# Side-chain replacements in a minibinder against a bacterial mRNA interferase

The target is a bacterial mRNA interferase.

Target sequence: MKRGELWWASLPTPRGSEPGFRRPVVIVQSDMFTRSHIRTVIVAVVTTNVGLAEAPGNVMLTRGRNRLPKDSVINVSQVLTLDKSFLAGRVGHVSPRELAMLENGLRLVLAL

Starting binder sequence: MRFEDVTEEDLRNMSQGDFFELIDAMADKIMALVALAKSIPDKKSAKYLATAAETKELIALHNRHFDIYRELHPNN

Predicted complex (target, then binder):
């Protein structure tokens, strides 16, 4: 698990009842924290609602090999903390350019 | 096409991109239903119970479509 990796995540419902449901996410947590024994990982939700690319800080992801099979958007306003066991399968990684845009979008949304 | 109208044959013939979009559209609807249920104060009301039941059914359908597609396309 590394920052900028794309994963299928099983998201729990707020009720905690089984089963969860699947959404793609991108890891935004630093590699140092992710490689530690901390049980959680911080992610941003990825969506095919590409109209969300117009929101400030959001990142358009072009479909392709080692990526998602459909044009998508990283929603930097939808940040979640998940147990690492909720990450079910690695899909790919954002490009270096997309990673830089993601980092800038997170700084914008968090006023850092 | 409604989510429950998607057949196994539809999933067999579905591109990875269209499958991804289907799964994501279902996830969006699930999140909307979760938000609606959260907004209902009486957790014993008929409205809450119907919303919760719809949410559970949609999650089951979402996971069934996902699992069937992955079985039909083991190298995707």
């Amino acid at each position: 698990m590394k920052r900028g990796e794309l994963w299928w995540a099983s998201l729990p419902t707020p009720r905690g009842s089984e089963p969860g449901f699947r959404r793609p996410v991108v890891i935004v947590q630093s590699d140092m924290f992710t490689r530690s024994h901390i049980r959680t990982v911080i992610v941003a939700v990825v969506t095919t609602n590409v109209g969300l690319a117009e929101a400030p800080g959001n990142v358009m992801l072009t479909r392709g090999r080692n990526r998602l099979p459909k044009d998508s958007v990283i929603n930097v306003s939808q940040v979640l903390t998940l147990d690492k066991s909720f990450l079910a399968g690695r899909v790919g990684h954002v490009s270096p350019r997309e990673l830089a845009m993601l980092e800038n979008g997170l700084r914008l949304v968090l006023a850092l | 096409m409604r989510f429950e109208d998607v057949t196994e044959e539809d999933l067999r013939n579905m591109s990875q991109g269209d499958f991804f979009e289907l799964i994501d559209a279902m996830a969006d609807k699930i999140m909307a239903l979760v938000a609606l249920a959260k907004s209902i104060p009486d957790k014993k009301s008929a409205k809450y119970l119907a919303t919760a039941a719809e949410t559970k059914e949609l999650i089951a359908l979402h996971n069934r479509h996902f699992d069937i597609y992955r079985e039909l396309h083991p190298n995707n």

All structures and binding effects described here are predicted by computation rather than measured in a laboratory.

## The helices facing target Trp8, Phe21 and Arg22

The first variant combines Ile23→Tyr and His62→Glu in the binder, and comes out far behind the starting design in the prediction. Binder Ile23 originally rests against target Trp8, while His62 lies against target Phe21 and Arg22 and hydrogen-bonds to the Arg22 backbone. The variant has no reliably modelled position on the target, so crowding by tyrosine and partial burial of glutamate's charge are only possible explanations.

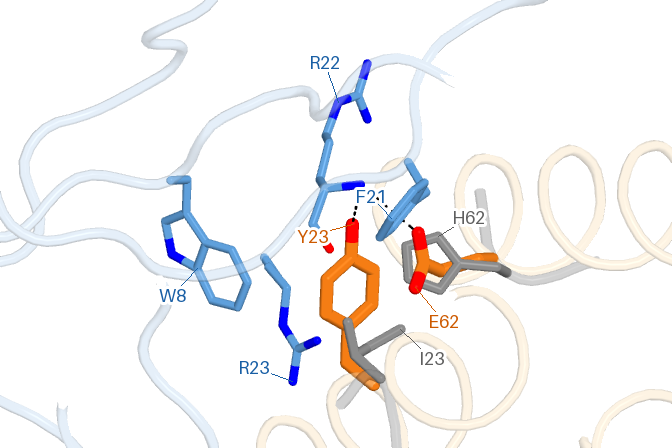
Binder replacements Ile23→Tyr and His62→Glu, with old side chains in gray, new ones in orange, and target Trp8, Phe21, Arg22 and Arg23 in blue. The close-ups each come from a single predicted structure, whose polar contacts are dashed; the text goes by what most predictions agree on, which may be fewer bonds.

Phe20→Lys, also made in the starting binder, is predicted to destabilize the complex greatly. The phenylalanine ring nestles among target Trp8, Pro24, Thr48, Leu68, Pro69 and Lys70. With lysine, the binding geometry becomes uncertain, probably because a flexible, charged chain is a poor substitute in this largely nonpolar hollow.

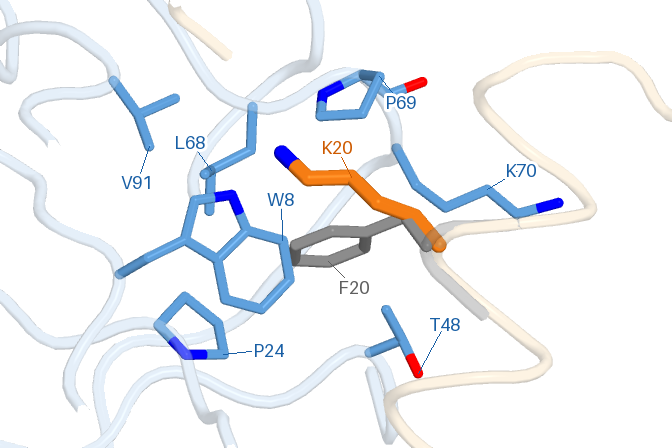
Phe20→Lys, overlaid on the earlier design's pose, among target Trp8, Pro24, Thr48 and Pro69.

The pair Ala27→Glu and Ile30→Tyr is strongly disfavored by the calculation. Both original residues face target Phe21 from the binder's second helix, and Ala27 also meets target Arg23. Two larger side chains may hold the helix away from this surface, though there is no dependable model of the variant complex to show it.

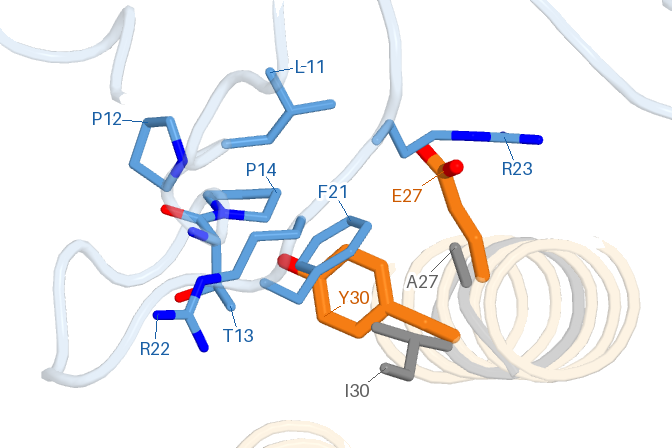
Ala27→Glu and Ile30→Tyr, superimposed on the earlier design's pose, near target Pro14, Phe21 and Arg23.

On the binder's third helix, Ile59→Leu with Asp67→Glu comes out behind the starting design in the prediction. Leu59 keeps the contact with target Pro19 and adds target Phe21, and Glu67 preserves the salt bridge to target Arg22. However, binder Ile30 loses touch with that phenylalanine, and binder Arg70 ends up near the like charge of target Arg22. These indirect shifts may be the cost of two conservative replacements.

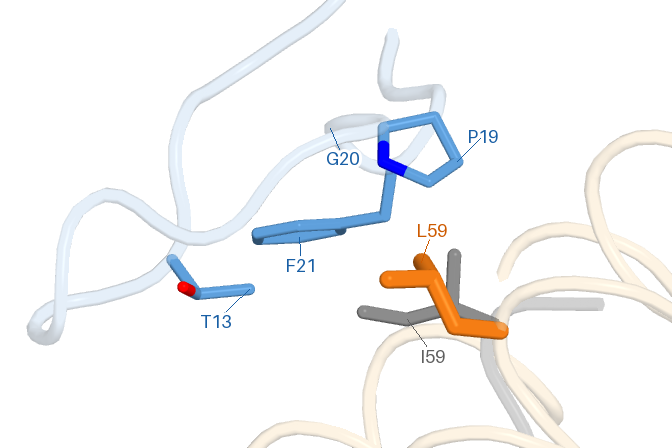
Ile59→Leu beside target Pro19, Gly20 and Phe21.

Met31→Glu, on the binder's second helix, is predicted to stabilize the complex greatly, and this variant becomes the best design so far. Methionine contacts only target Phe21. Glutamate retains that contact, lies against target Arg23 in a salt bridge, and hydrogen-bonds to target Gln78. The gain could come from these new interactions, from removing a methionine ill suited to a partly polar spot, or from both.

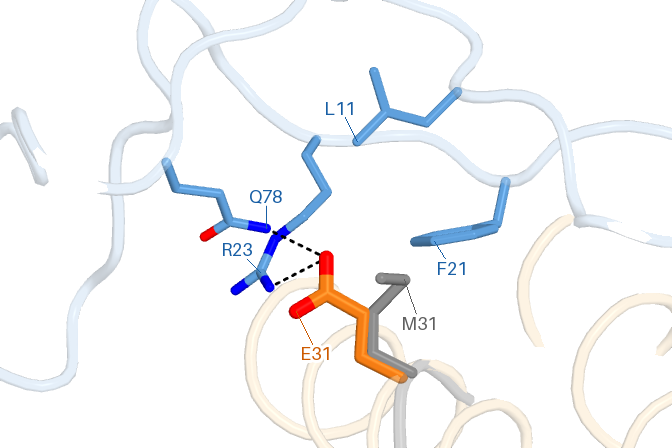
Met31→Glu with target Leu11, Phe21, Arg23 and Gln78.

With Glu31 carried forward in the binder, Ile30→Phe is predicted to be highly deleterious. Isoleucine leans on target Phe21, and although two aromatic rings can pack well together, no convincing bound arrangement emerges. The space probably suits a compact aliphatic group better than a rigid ring.

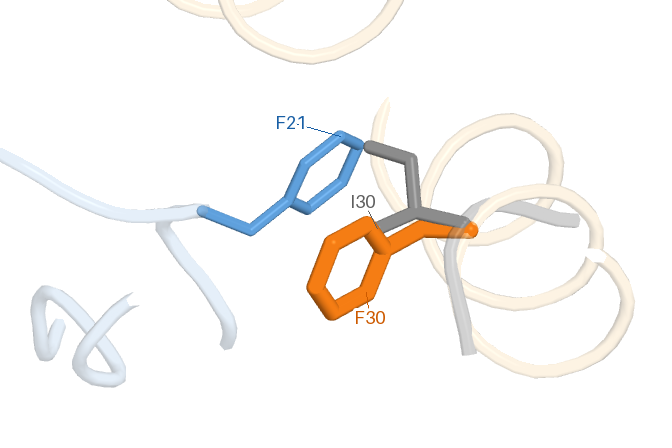
Ile30→Phe next to target Phe21.

The calculation also strongly disfavors Ala27→Trp. The binder's alanine tucks its methyl group against target Phe21 and Arg23, whereas the tryptophan variant cannot be placed with confidence. An interface alanine can look like room to grow, but here it seems to mark a point where the two proteins approach very closely.

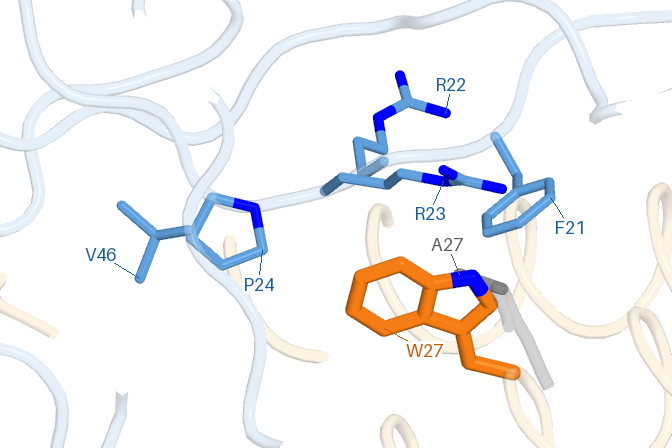
Ala27→Trp near target Phe21, Arg23, Pro24 and Val46.

## The nonpolar cluster around target Trp8 and its neighbors

Together, Phe20→Leu and Phe66→Lys put the binder far behind the best design so far in the prediction. Both original rings touch target Trp8, with Phe20 also reaching target Pro24 and Pro69 and Phe66 lying along target Arg22. The new contacts are uncertain, but loss of aromatic packing is a plausible cause, and lysine could also repel the arginine.

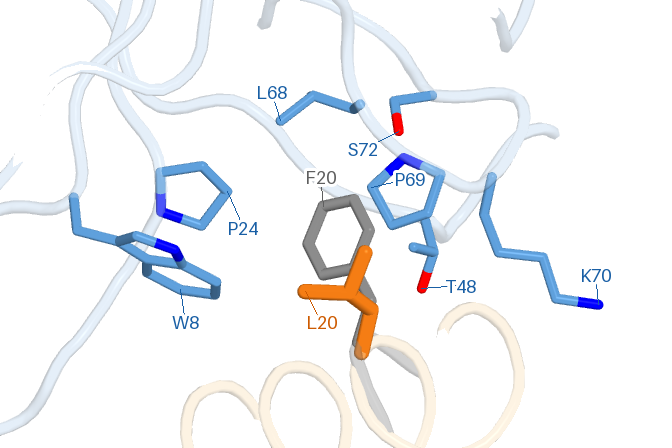
Phe20→Leu, overlaid on the earlier design's pose, with target Trp8, Pro24, Thr48 and Pro69.

A variant carrying Ile23→Phe and Ile30→Val is predicted to be strongly destabilizing. Binder Phe23 keeps target Trp8 as a partner and adds target Arg22, Val30 still meets target Phe21, and binder Ile59 now reaches that ring too. These contacts do not explain the loss, and they show that touching more residues need not mean a better fit.

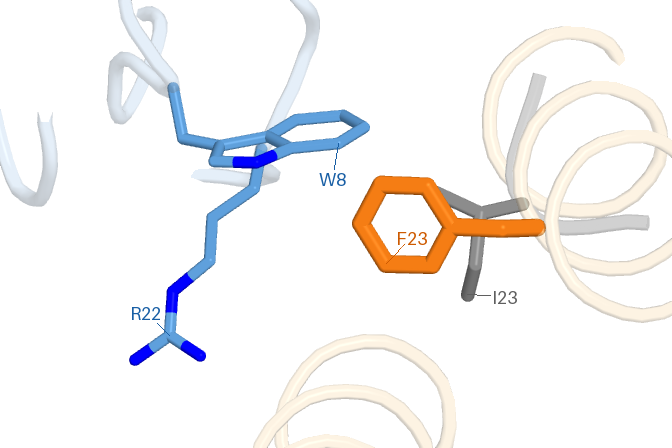
Ile23→Phe beside target Trp8 and Arg22.

Ala52→Glu with Phe66→Glu is heavily disfavored by the calculation. Binder Ala52 only grazes target Arg15, whereas Phe66 sits against target Trp8 and Arg22. Acids near arginines might seem attractive, yet the variant yields no trustworthy complex. Losing the ring is the likelier problem, although the two effects are not separated.

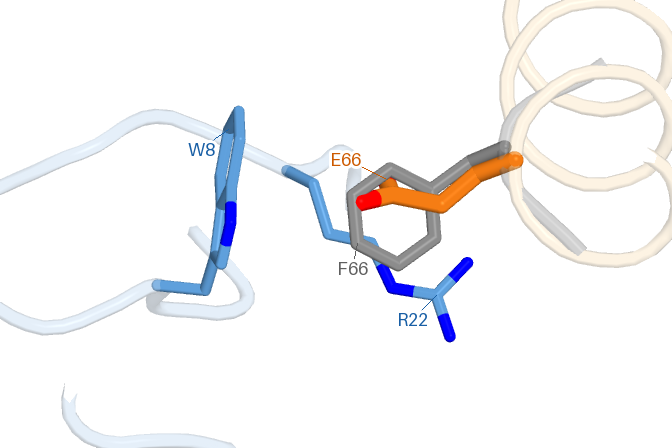
Phe66→Glu, superimposed on the earlier design's pose, with target Trp8 and Arg22.

Gln16→Phe with His62→Asn comes out ahead in the prediction, and both replacements are carried forward. Where binder Gln16 touches only target Pro69, phenylalanine also reaches target Trp8 and Val91. Binder Asn62 gives up histidine's contact with target Phe21 but keeps the hydrogen bond to the target Arg22 backbone. Nearby, binder Ile23 gains packing against target Arg22 and Ile59 against target Phe21, while Glu31 loses its packing against target Arg23. Wider nonpolar coverage may explain the benefit, but either replacement could contribute.

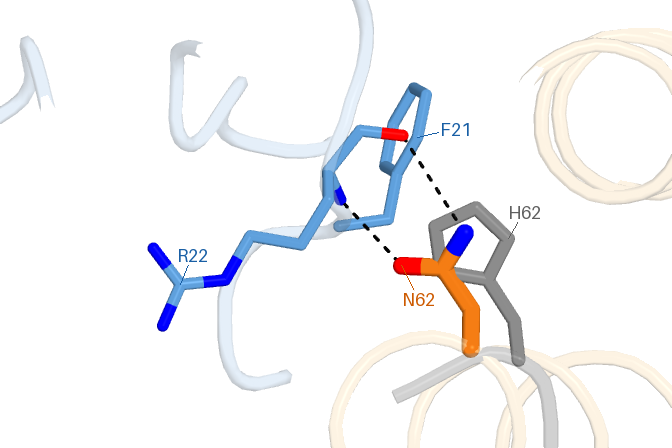
His62→Asn beside target Phe21 and Arg22.

Applied to this new best design so far, Asp18→Glu and Phe66→Ala are predicted to be highly deleterious. Binder Asp18 forms a salt bridge with target Lys70, but Glu18 finds no lasting partner. Ala66 still touches target Arg22 but falls short of target Trp8, and binder Asp24 loses its hydrogen bond to target Thr47. Both polar and nonpolar losses could matter.

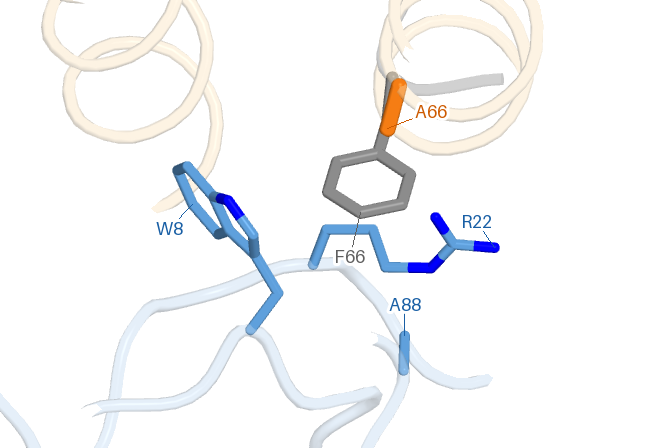
Phe66→Ala with target Trp8, Arg22 and Ala88.

Combining Phe20→Met with Ala27→Leu is predicted to destabilize the complex severely. No bound geometry can be assigned reliably. Both new binder residues are hydrophobic, so shape is a likely issue: methionine lacks the flat ring that fits among target Trp8, Pro24 and Pro69, and leucine may be too large for alanine's place against target Phe21 and Arg23.

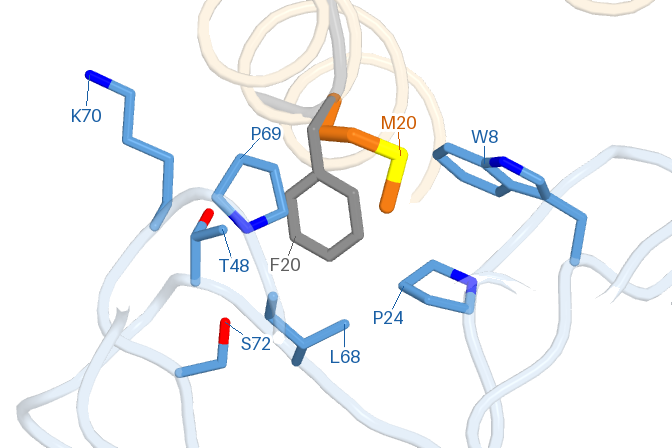
Phe20→Met, overlaid on the earlier design's pose, among target Trp8, Pro24, Thr48 and Pro69.

The variant with Ile59→Ala and Phe66→Tyr falls behind the best design so far in the prediction. Binder Ile59 rests on target Pro19 and Phe21, whereas alanine merely brushes target Gly20 and Phe21. Tyr66 retains the ring's contacts with target Trp8 and Arg22. The visible loss is therefore at position 59, though tyrosine's hydroxyl may carry a cost of its own.

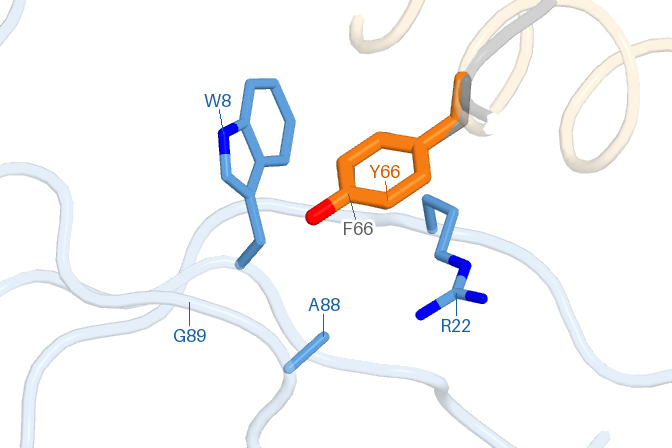
Phe66→Tyr near target Trp8, Arg22, Ala88 and Gly89.

## The polar contacts at target Thr47, Thr48, Arg23 and Arg22

Asp24→Thr with Glu71→Lys is favored by the calculation, and both enter the best design so far. Binder Asp24 has a salt bridge to target Arg23 and hydrogen bonds to target Thr47 and Thr48. Threonine gives these up and simply fits against target Pro24, Thr47 and Thr48. Meanwhile, binder Asp28 picks up a hydrogen bond to target Thr47, Phe20 reaches target Val91, and Glu21 meets target Thr48.

Burying a carboxylate means stripping away its water, so a small neutral residue may be the better bargain here. Binder position 71 has no persistent target contact before or after, although its charge reversal could still contribute.

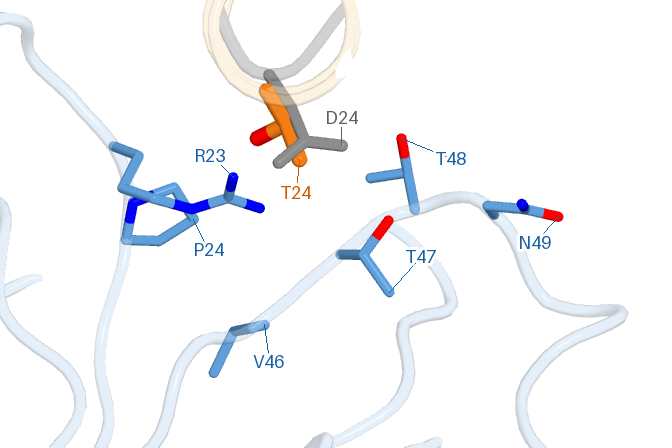
Asp24→Thr with target Arg23, Pro24, Thr47 and Thr48.

Next, Thr24→Phe and Tyr48→Trp together come out far behind in the prediction. Binder Phe24 keeps threonine's partners and adds target Val46 and Ser72, but its neighbors rearrange. Despite some new contacts, binder Phe16 loses target Pro69, Phe20 loses target Thr48, and Asp18 loses its salt bridge to target Lys70, suggesting that the ring displaces the helix. Binder Trp48 also only skims target Arg15, to which the tyrosine hydrogen-bonds.

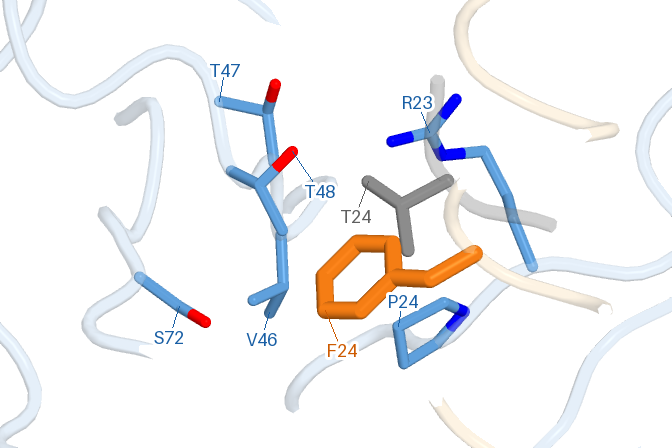
Thr24→Phe among target Pro24, Val46, Thr47, Thr48 and Ser72.

Glu31→Val with Asn76→Ser is predicted to be roughly neutral, and neither is kept. Binder Val31 stays against target Phe21 but lacks the salt bridge to target Arg23 and the hydrogen bond to target Gln78. At the binder's tail, Ser76 makes a glancing contact with target Trp8, where asparagine has no stable partner. Unless serine compensates, glutamate's polar contacts appear dispensable here, and its earlier advantage may owe much to the removal of methionine.

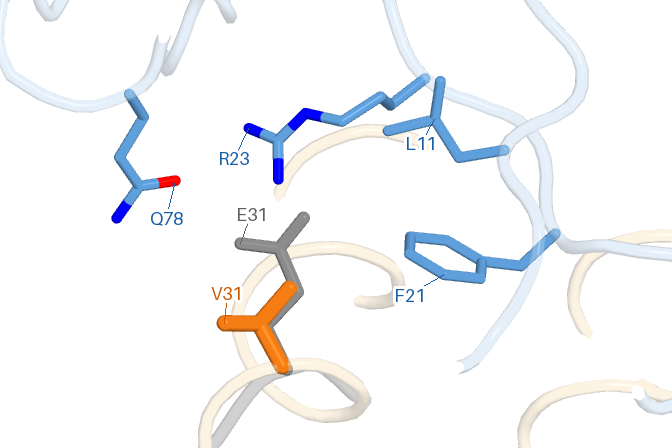
Glu31→Val with target Leu11, Phe21, Arg23 and Gln78.

The calculation strongly disfavors Asn62→Ala combined with Phe66→Val. The variant's placement on the target is uncertain, so its contacts cannot be compared. Alanine has no side-chain group to hydrogen-bond with the target Arg22 backbone, and valine is probably too short to span target Trp8 and Arg22 as the ring does.

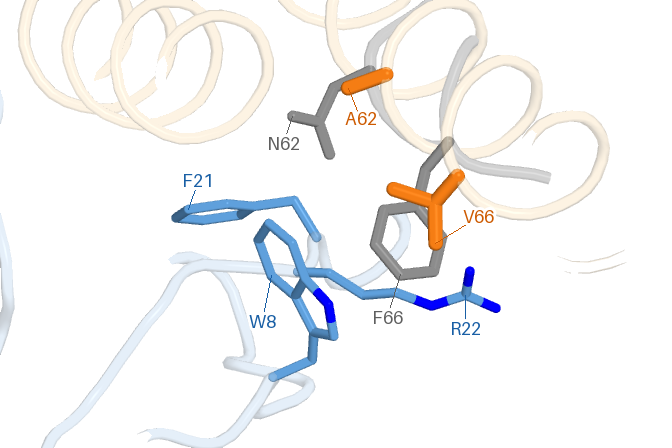
Asn62→Ala and Phe66→Val beside target Trp8, Phe21 and Arg22.

## The interface as a whole

The best design overall carries Gln16→Phe, Asp24→Thr, Met31→Glu, His62→Asn and Glu71→Lys, and comes out far ahead of the starting design in the prediction.

Final binder sequence: MRFEDVTEEDLRNMSFGDFFELITAMADKIEALVALAKSIPDKKSAKYLATAAETKELIALNNRHFDIYRKLHPNN

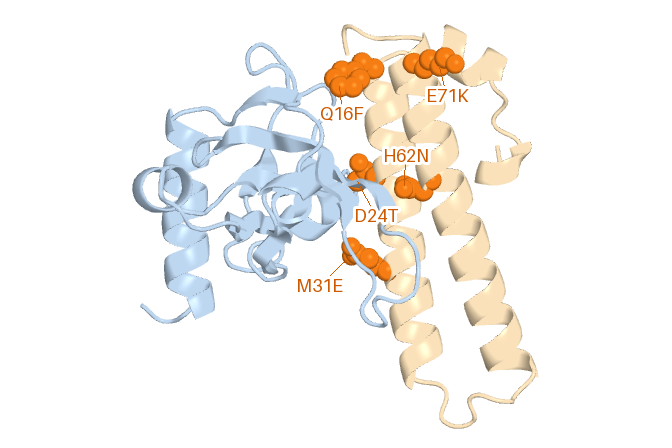
The final complex, with the target in pale blue, the binder in pale orange, and side chains that differ from the start as orange spheres.

The predictions favor a binder that surrounds target Trp8 with nonpolar side chains: phenylalanine at binder positions 16, 20 and 66, and isoleucine at 23. Against target Phe21, they favor a very small residue at binder position 27 and isoleucine at 30 and 59. The evidence is most direct at positions 20, 27, 30 and 31, where single replacements are tested; the other preferences are inferred from pairs.

At the more polar sites, the calculation favors a small neutral residue such as threonine at binder position 24, glutamate or apparently valine rather than methionine at 31, and a residue such as asparagine at 62 that can hydrogen-bond to the target Arg22 backbone. The modelled interface also pairs binder Asp18 and Glu21 with target Lys70, Asp28 with target Arg23, and Asp67 with target Arg22, although not every salt bridge appears to pay its way.

The predictions argue against large rings at binder positions 23, 24, 27 and 30, against charged or aliphatic substitutes for Phe20 and Phe66, and against trimming Ile59 to alanine. Overall, they favor side chains that fit the available space over those that simply add contacts.